# Side-chain substitutions in a nanobody against a Streptomyces protein

Our target is an antibiotic biosynthesis monooxygenase family protein from an unclassified Streptomyces.

Target sequence: MIELADVDETSPYPKQLLEETGPVVLVNTIVAPDGKVAEVLAAWTQDSVYFKRQPGFISAQMHKGVGSSRALMNIAVWESAGHLHAALTSPEFAGAAERYPDGTVAHPHLYERLAVQGVCVG

Starting nanobody, numbered sequentially along its chain: QVQLVETGGGLVQAGGSLRLSCVASGGTISDYNVGWFRQAPGKERDFVAGINTDGSNIYYQDSVKGRFTISRDNAKNTVYLQMNSLKPEDTAVYYCKAVDAYLGPLVKGGYVWGRGTLVTVSS

In silico complex, binder last:
Amino acid sequence: MIELADVDETSPYPKQLLEETGPVVLVNTIVAPDGKVAEVLAAWTQDSVYFKRQPGFISAQMHKGVGSSRALMNIAVWESAGHLHAALTSPEFAGAAERYPDGTVAHPHLYERLAVQGVCVG
Amino acid sequence: QVQLVETGGGLVQAGGSLRLSCVASGGTISDYNVGWFRQAPGKERDFVAGINTDGSNIYYQDSVKGRFTISRDNAKNTVYLQMNSLKPEDTAVYYCKAVDAYLGPLVKGGYVWGRGTLVTVSS
């Protein structure tokens, strides 16, 4: 099954989910056990079918690590942290962790788009 | 920490009924969403039905809709699975899973499994 590790210990993902926010970007790097990338992708695909039906879902894009990497990275956009939290705590989602092979570790974190003058638009 | 014990499994003929109970101890089941799962020999553990803390949100896997009913009695610290019109393909070990309604199923320490109860449906 999947386990979570925080990107930033001072702002852990479970606490971010409870913040009152506007649109958020979820960046989730998922590291598969040896030889299990396809199995992890299959589990994520099942999760994504569910998430696409949930209120506040905007988009998701999975990325494969370059070369022989065991990492996958999902970028998802949600209308708010609260919408994502509701999706994660629904009874329908209760079996999600068990779909992933043992030793799978994810590094989810929530971000807001940031405008930097002369560099990027928010 | 909450502990879960499933009861009510056994041998039953096709078309029969069983009622499974998931009894919590060492904590209060009302803080948890609860799911029933089953595992047939040589198969992965499949989700069957889920219920939120107060019973206002219930979900069933398509293969059991209309035949199975999940319910809870928080005063008795118990969640039930009523299984009607049983078929041989319902033969499995049935497990309950309590999921902290705040943390969800993905956070370590946010869930606990029962030990399972065997249901055998003969043709």

Every complex we discuss is a model, and every binding outcome is a prediction rather than a measurement.

## Y102V and P105W

We begin in the binder's CDR3. Tyr102 rests against target Leu18 and hydrogen-bonds through its backbone to target His85, while Pro105 sits on the target's helical Phe93 and Ala94. With both substituted, predicted affinity falls.

Val102 keeps the tyrosine's contacts, but Trp105 only grazes the target, and binder Lys97 loses its hydrogen bond to Ala94's backbone. Tryptophan may be too bulky here, though the pairing prevents us from assigning blame.

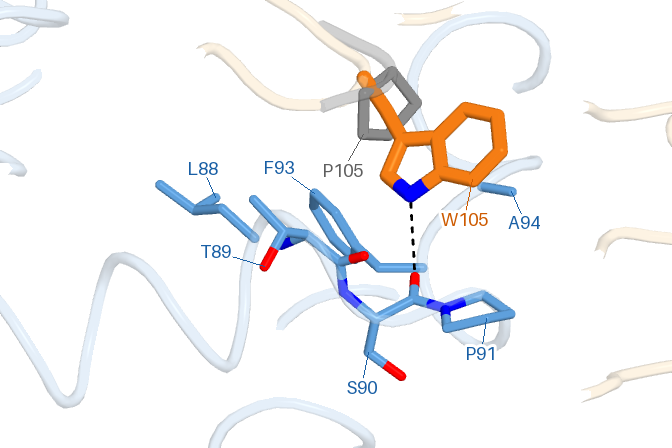
P105W near target Leu88, Phe93 and Ala94, with the old side chain gray, the new one orange and target residues blue. Dashes in these pictures mark polar contacts in a single prediction; only those that persist from model to model count as bonds in the text.

## Y102T and L106R

This variant replaces Tyr102 again, along with Leu106, which contacts target Leu4, Phe93, Ala96 and Ala97. Predicted affinity decreases.

Thr102 preserves the old contacts. Arg106 stays in much the same patch and forms a salt bridge with target Asp47. That bridge may not repay the cost of putting a charge among hydrophobic residues, but the threonine could also be responsible.

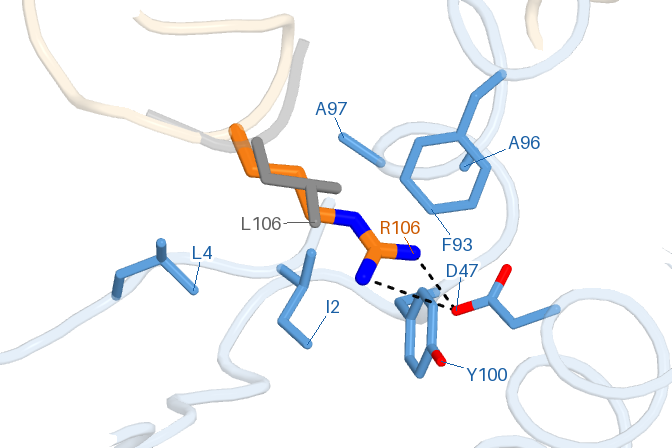
L106R among target Ile2, Leu4, Asp47, Phe93 and Ala97.

## I51L and L103N

Ile51 in CDR2 just brushes target Pro91, and Leu103 in CDR3 is similarly peripheral to target Thr89. Substituting both makes predicted affinity fall sharply.

The variant cannot be placed reliably on the target, so we have no new contacts to interpret. Either original residue might support the shape of its loop.

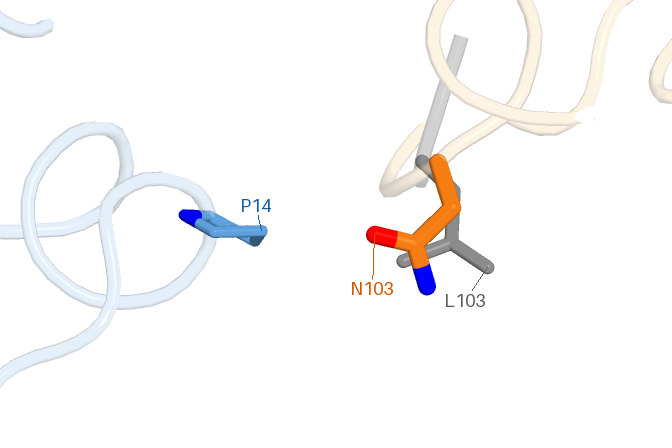
L103N with target Pro14.

## Y102I

Now we change only Tyr102, the partner of target Leu18 and His85. Predicted affinity rises, and Y102I enters the baseline, our best design so far.

Isoleucine keeps both interactions, so the contacts don't explain the gain. An aliphatic side chain may simply fit Leu18 better than a ring does.

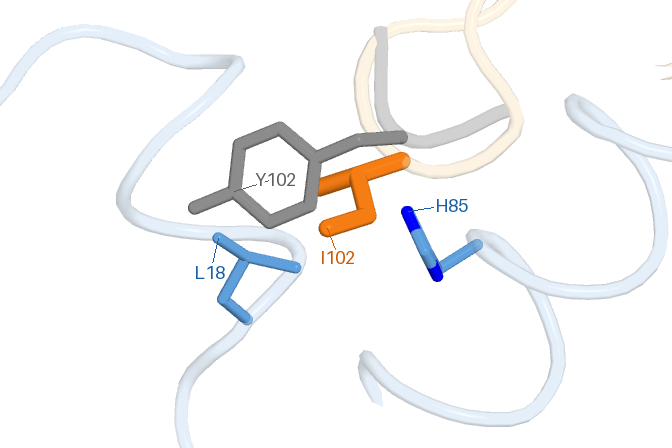
Y102I beside target Leu18 and His85.

## N57D

Asn57 in CDR2 lies against target Pro91. With aspartate there, predicted affinity is essentially unchanged, and we keep the baseline.

The two residues are similar in shape and make the same contact, which suggests that charge matters little here.

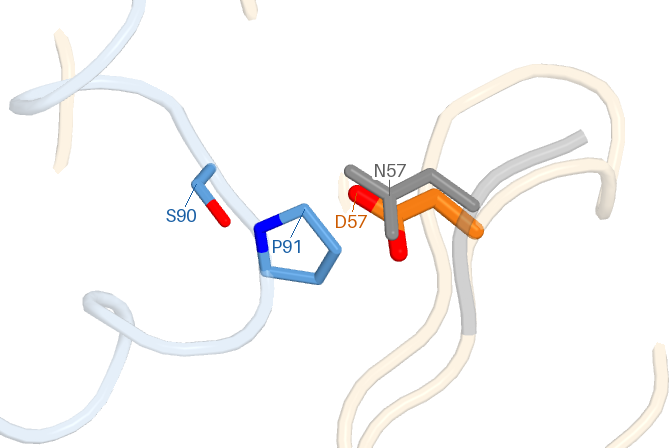
N57D near target Ser90 and Pro91.

## Y59W

Further along CDR2, Tyr59 leans on target Glu92. When it becomes tryptophan, predicted affinity decreases.

The binder shifts, and Trp59 lands on target Pro91, which binder Asn52 and Asn57 no longer contact. Other contacts form, but in this background the larger ring seems to disturb more than it adds.

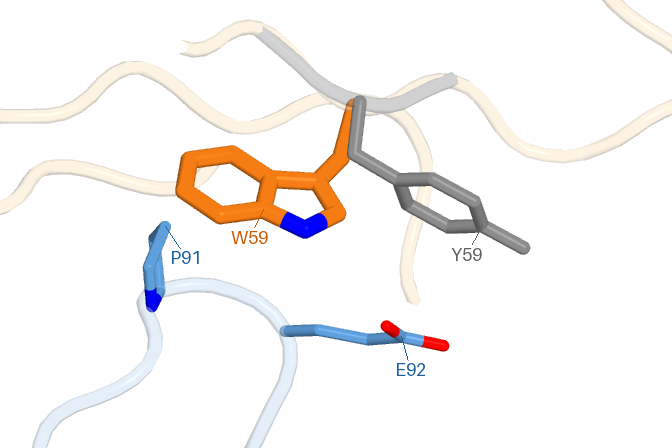
Y59W near target Pro91 and Glu92, with the old binder laid onto the new pose.

## N33D

In CDR1, Asn33 hydrogen-bonds to the backbone of target Thr89. For the aspartate variant, predicted affinity falls.

Asp33 hardly reaches Thr89. Aspartate normally cannot donate a hydrogen bond, so it probably leaves an unpartnered charge at the interface. Binder Glu44 also approaches the like-charged target Glu39.

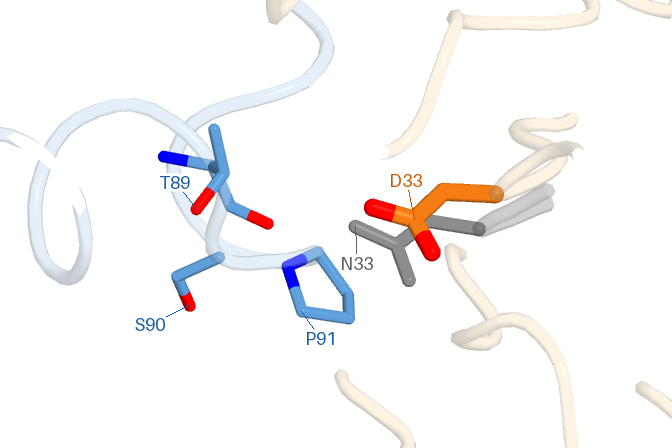
N33D near target Thr89, Ser90 and Pro91.

## N33I and N57D

Here we replace Asn33, with its bond to target Thr89, together with Asn57, which contacts target Pro91. Predicted affinity increases, and both substitutions join the baseline.

Ile33 packs against Thr89, Asp57 stays on Pro91, and the binder's framework Phe47 gains contact with target Glu92 and Gly95. Since N57D alone made little difference, isoleucine is the likely contributor. Nonpolar packing apparently serves this position better than the hydrogen bond did.

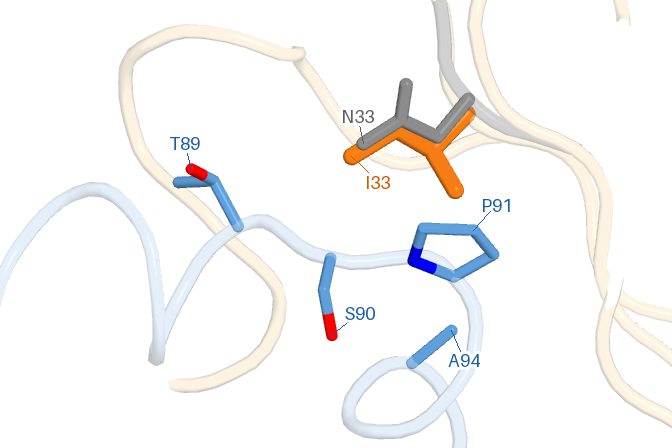
N33I beside target Thr89, Pro91 and Ala94.

## Y59H

In the new baseline, binder Tyr59 spans target Pro91 and Glu92. With histidine in its place, predicted affinity falls.

His59 holds only Glu92, and binder Phe47 loses its recently gained contacts. The smaller, more polar ring may cover this surface less well.

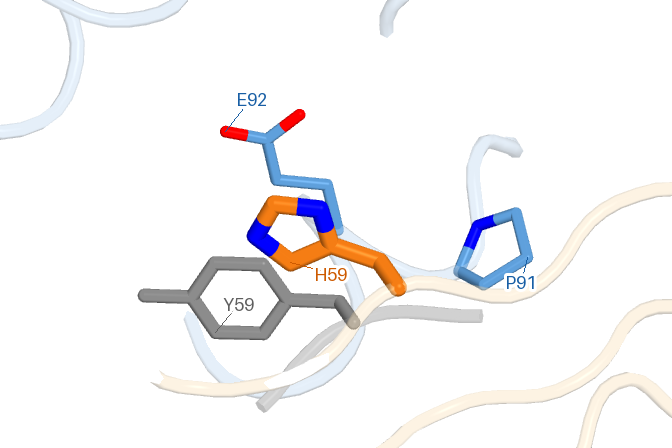
Y59H near target Pro91 and Glu92.

## G104L

Gly104 in CDR3 makes only glancing contact with target Leu88 and Thr89. Making it leucine brings a large decrease in predicted affinity.

Leu104 does reach target Tyr13, Leu17 and Leu88. But look at its binder neighbors: Ile102 loses the hydrogen bond to His85, and Pro105 leaves Ala94. The loop probably depends on glycine's small size or backbone freedom.

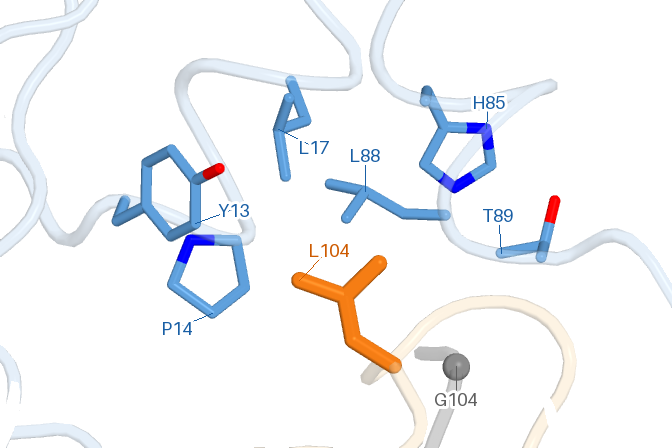
G104L among target Tyr13, Leu17, His85, Leu88 and Thr89.

## I51Y

We return to binder Ile51, at the fringe of target Pro91, and make it tyrosine. Predicted affinity falls steeply.

Tyr51 comes no more into play than isoleucine did, while binder Asp57 loses Pro91 and Phe47 loses target Gly95. These changes hardly account for so large a drop. Ile51 may support CDR2 from within, which would also fit the variant containing I51L.

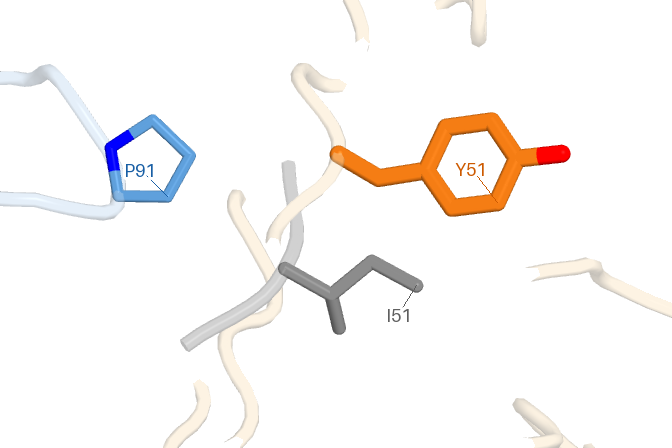
I51Y with target Pro91.

## N52T

The adjacent binder residue, Asn52, sits directly against target Pro91. Threonine here makes predicted affinity decrease.

The Pro91 contact survives, binder Phe47 slips off target Gly95, and binder Leu106 picks up target Ala96. This exchange offers no clear explanation.

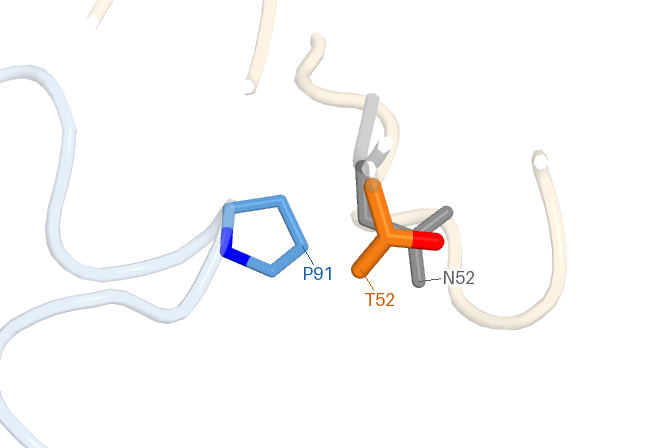
N52T beside target Pro91.

## K97L

Lys97, at the base of CDR3, lies only loosely against target Ala94 and Glu98 in this baseline. When we substitute leucine, predicted affinity falls a long way.

Leu97 merely skims Ala94, and binder Phe47 loses target Glu92 and Gly95. In the starting model, lysine hydrogen-bonds to Ala94's backbone and forms a salt bridge with Glu98. Leucine can do neither, so the positive charge probably matters even where the contact looks faint.

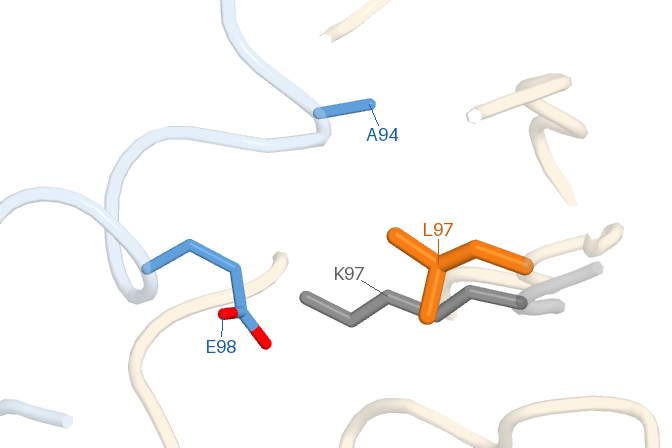
K97L near target Ala94 and Glu98.

## L106V

Binder Leu106 now rests mainly on target Phe93. Shortening it to valine leaves predicted affinity about level, so leucine stays.

Val106 contacts target Ile2 and Leu4 instead. This hydrophobic patch seems to accommodate either aliphatic side chain.

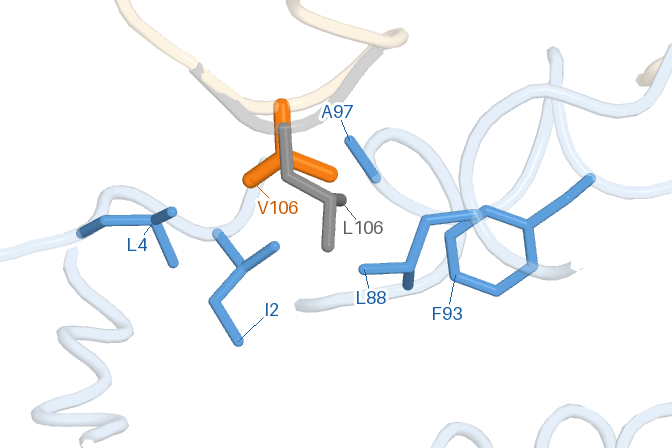
L106V among target Ile2, Leu4 and Phe93.

## Y59W and G110A

This variant replaces Tyr59, lying across target Pro91 and Glu92, and CDR3's Gly110, which has no stable contact with the target. Predicted affinity rises, and we carry both forward.

Trp59 rests on Glu92, while Ala110 still makes no steady contact. Recall that Y59W alone lowered predicted affinity in an earlier baseline. Alanine might stiffen CDR3, or the intervening substitutions at 33 and 57 might help tryptophan fit; we cannot separate these possibilities.

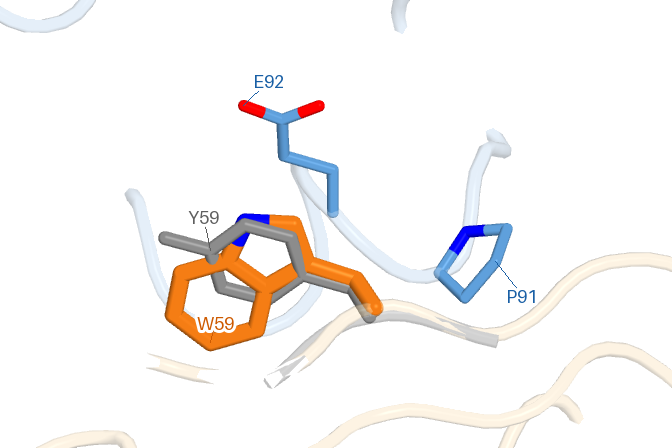
Y59W beside target Pro91 and Glu92.

## The resulting design

Our best design overall carries N33I, N57D, Y59W, Y102I and G110A. Its interface is modeled with confidence, and its predicted affinity is far above that of the starting nanobody.

Final sequence: QVQLVETGGGLVQAGGSLRLSCVASGGTISDYIVGWFRQAPGKERDFVAGINTDGSDIWYQDSVKGRFTISRDNAKNTVYLQMNSLKPEDTAVYYCKAVDAILGPLVKGAYVWGRGTLVTVSS

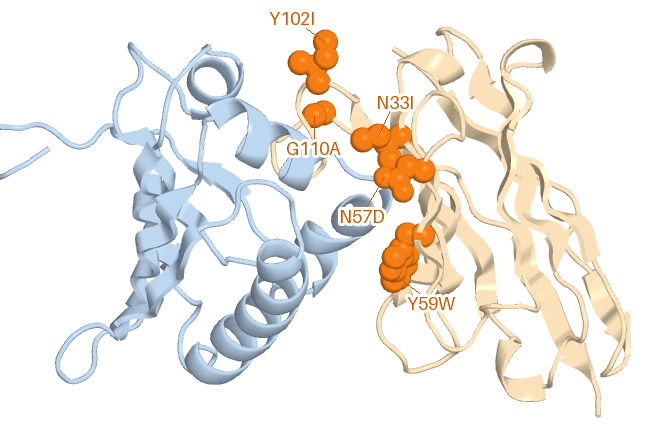
The final complex, with the target pale blue, the binder pale orange and side chains that differ from the start as orange spheres.

## What this target wants from a binder

The predictions favor a binder that covers the target's largely helical stretch from Thr89 to Glu98. Binder position 33 prefers nonpolar isoleucine against Thr89 and Pro91. Position 52 prefers asparagine to threonine, while 57 accepts asparagine or aspartate. Position 59 favors a large aromatic ring on Glu92, though tryptophan's value depends on context. The binder's framework aromatics Phe37, Phe47 and Trp113, never varied here, also line this helix, and Lys97 supplies a positive charge for target Glu98.

Elsewhere in CDR3, the models favor compact hydrophobic residues: isoleucine at 102 against target Leu18, with its backbone bonded to His85, proline at 105, and leucine or valine at 106.

They argue against aspartate at binder position 33, histidine at 59, leucine at 97 or 104, and replacing Ile51. Tryptophan at 105 and arginine at 106 are suspect, though each appears only in a pair. Above all, a residue with little target contact is not necessarily free to change: the largest predicted losses all come at such positions.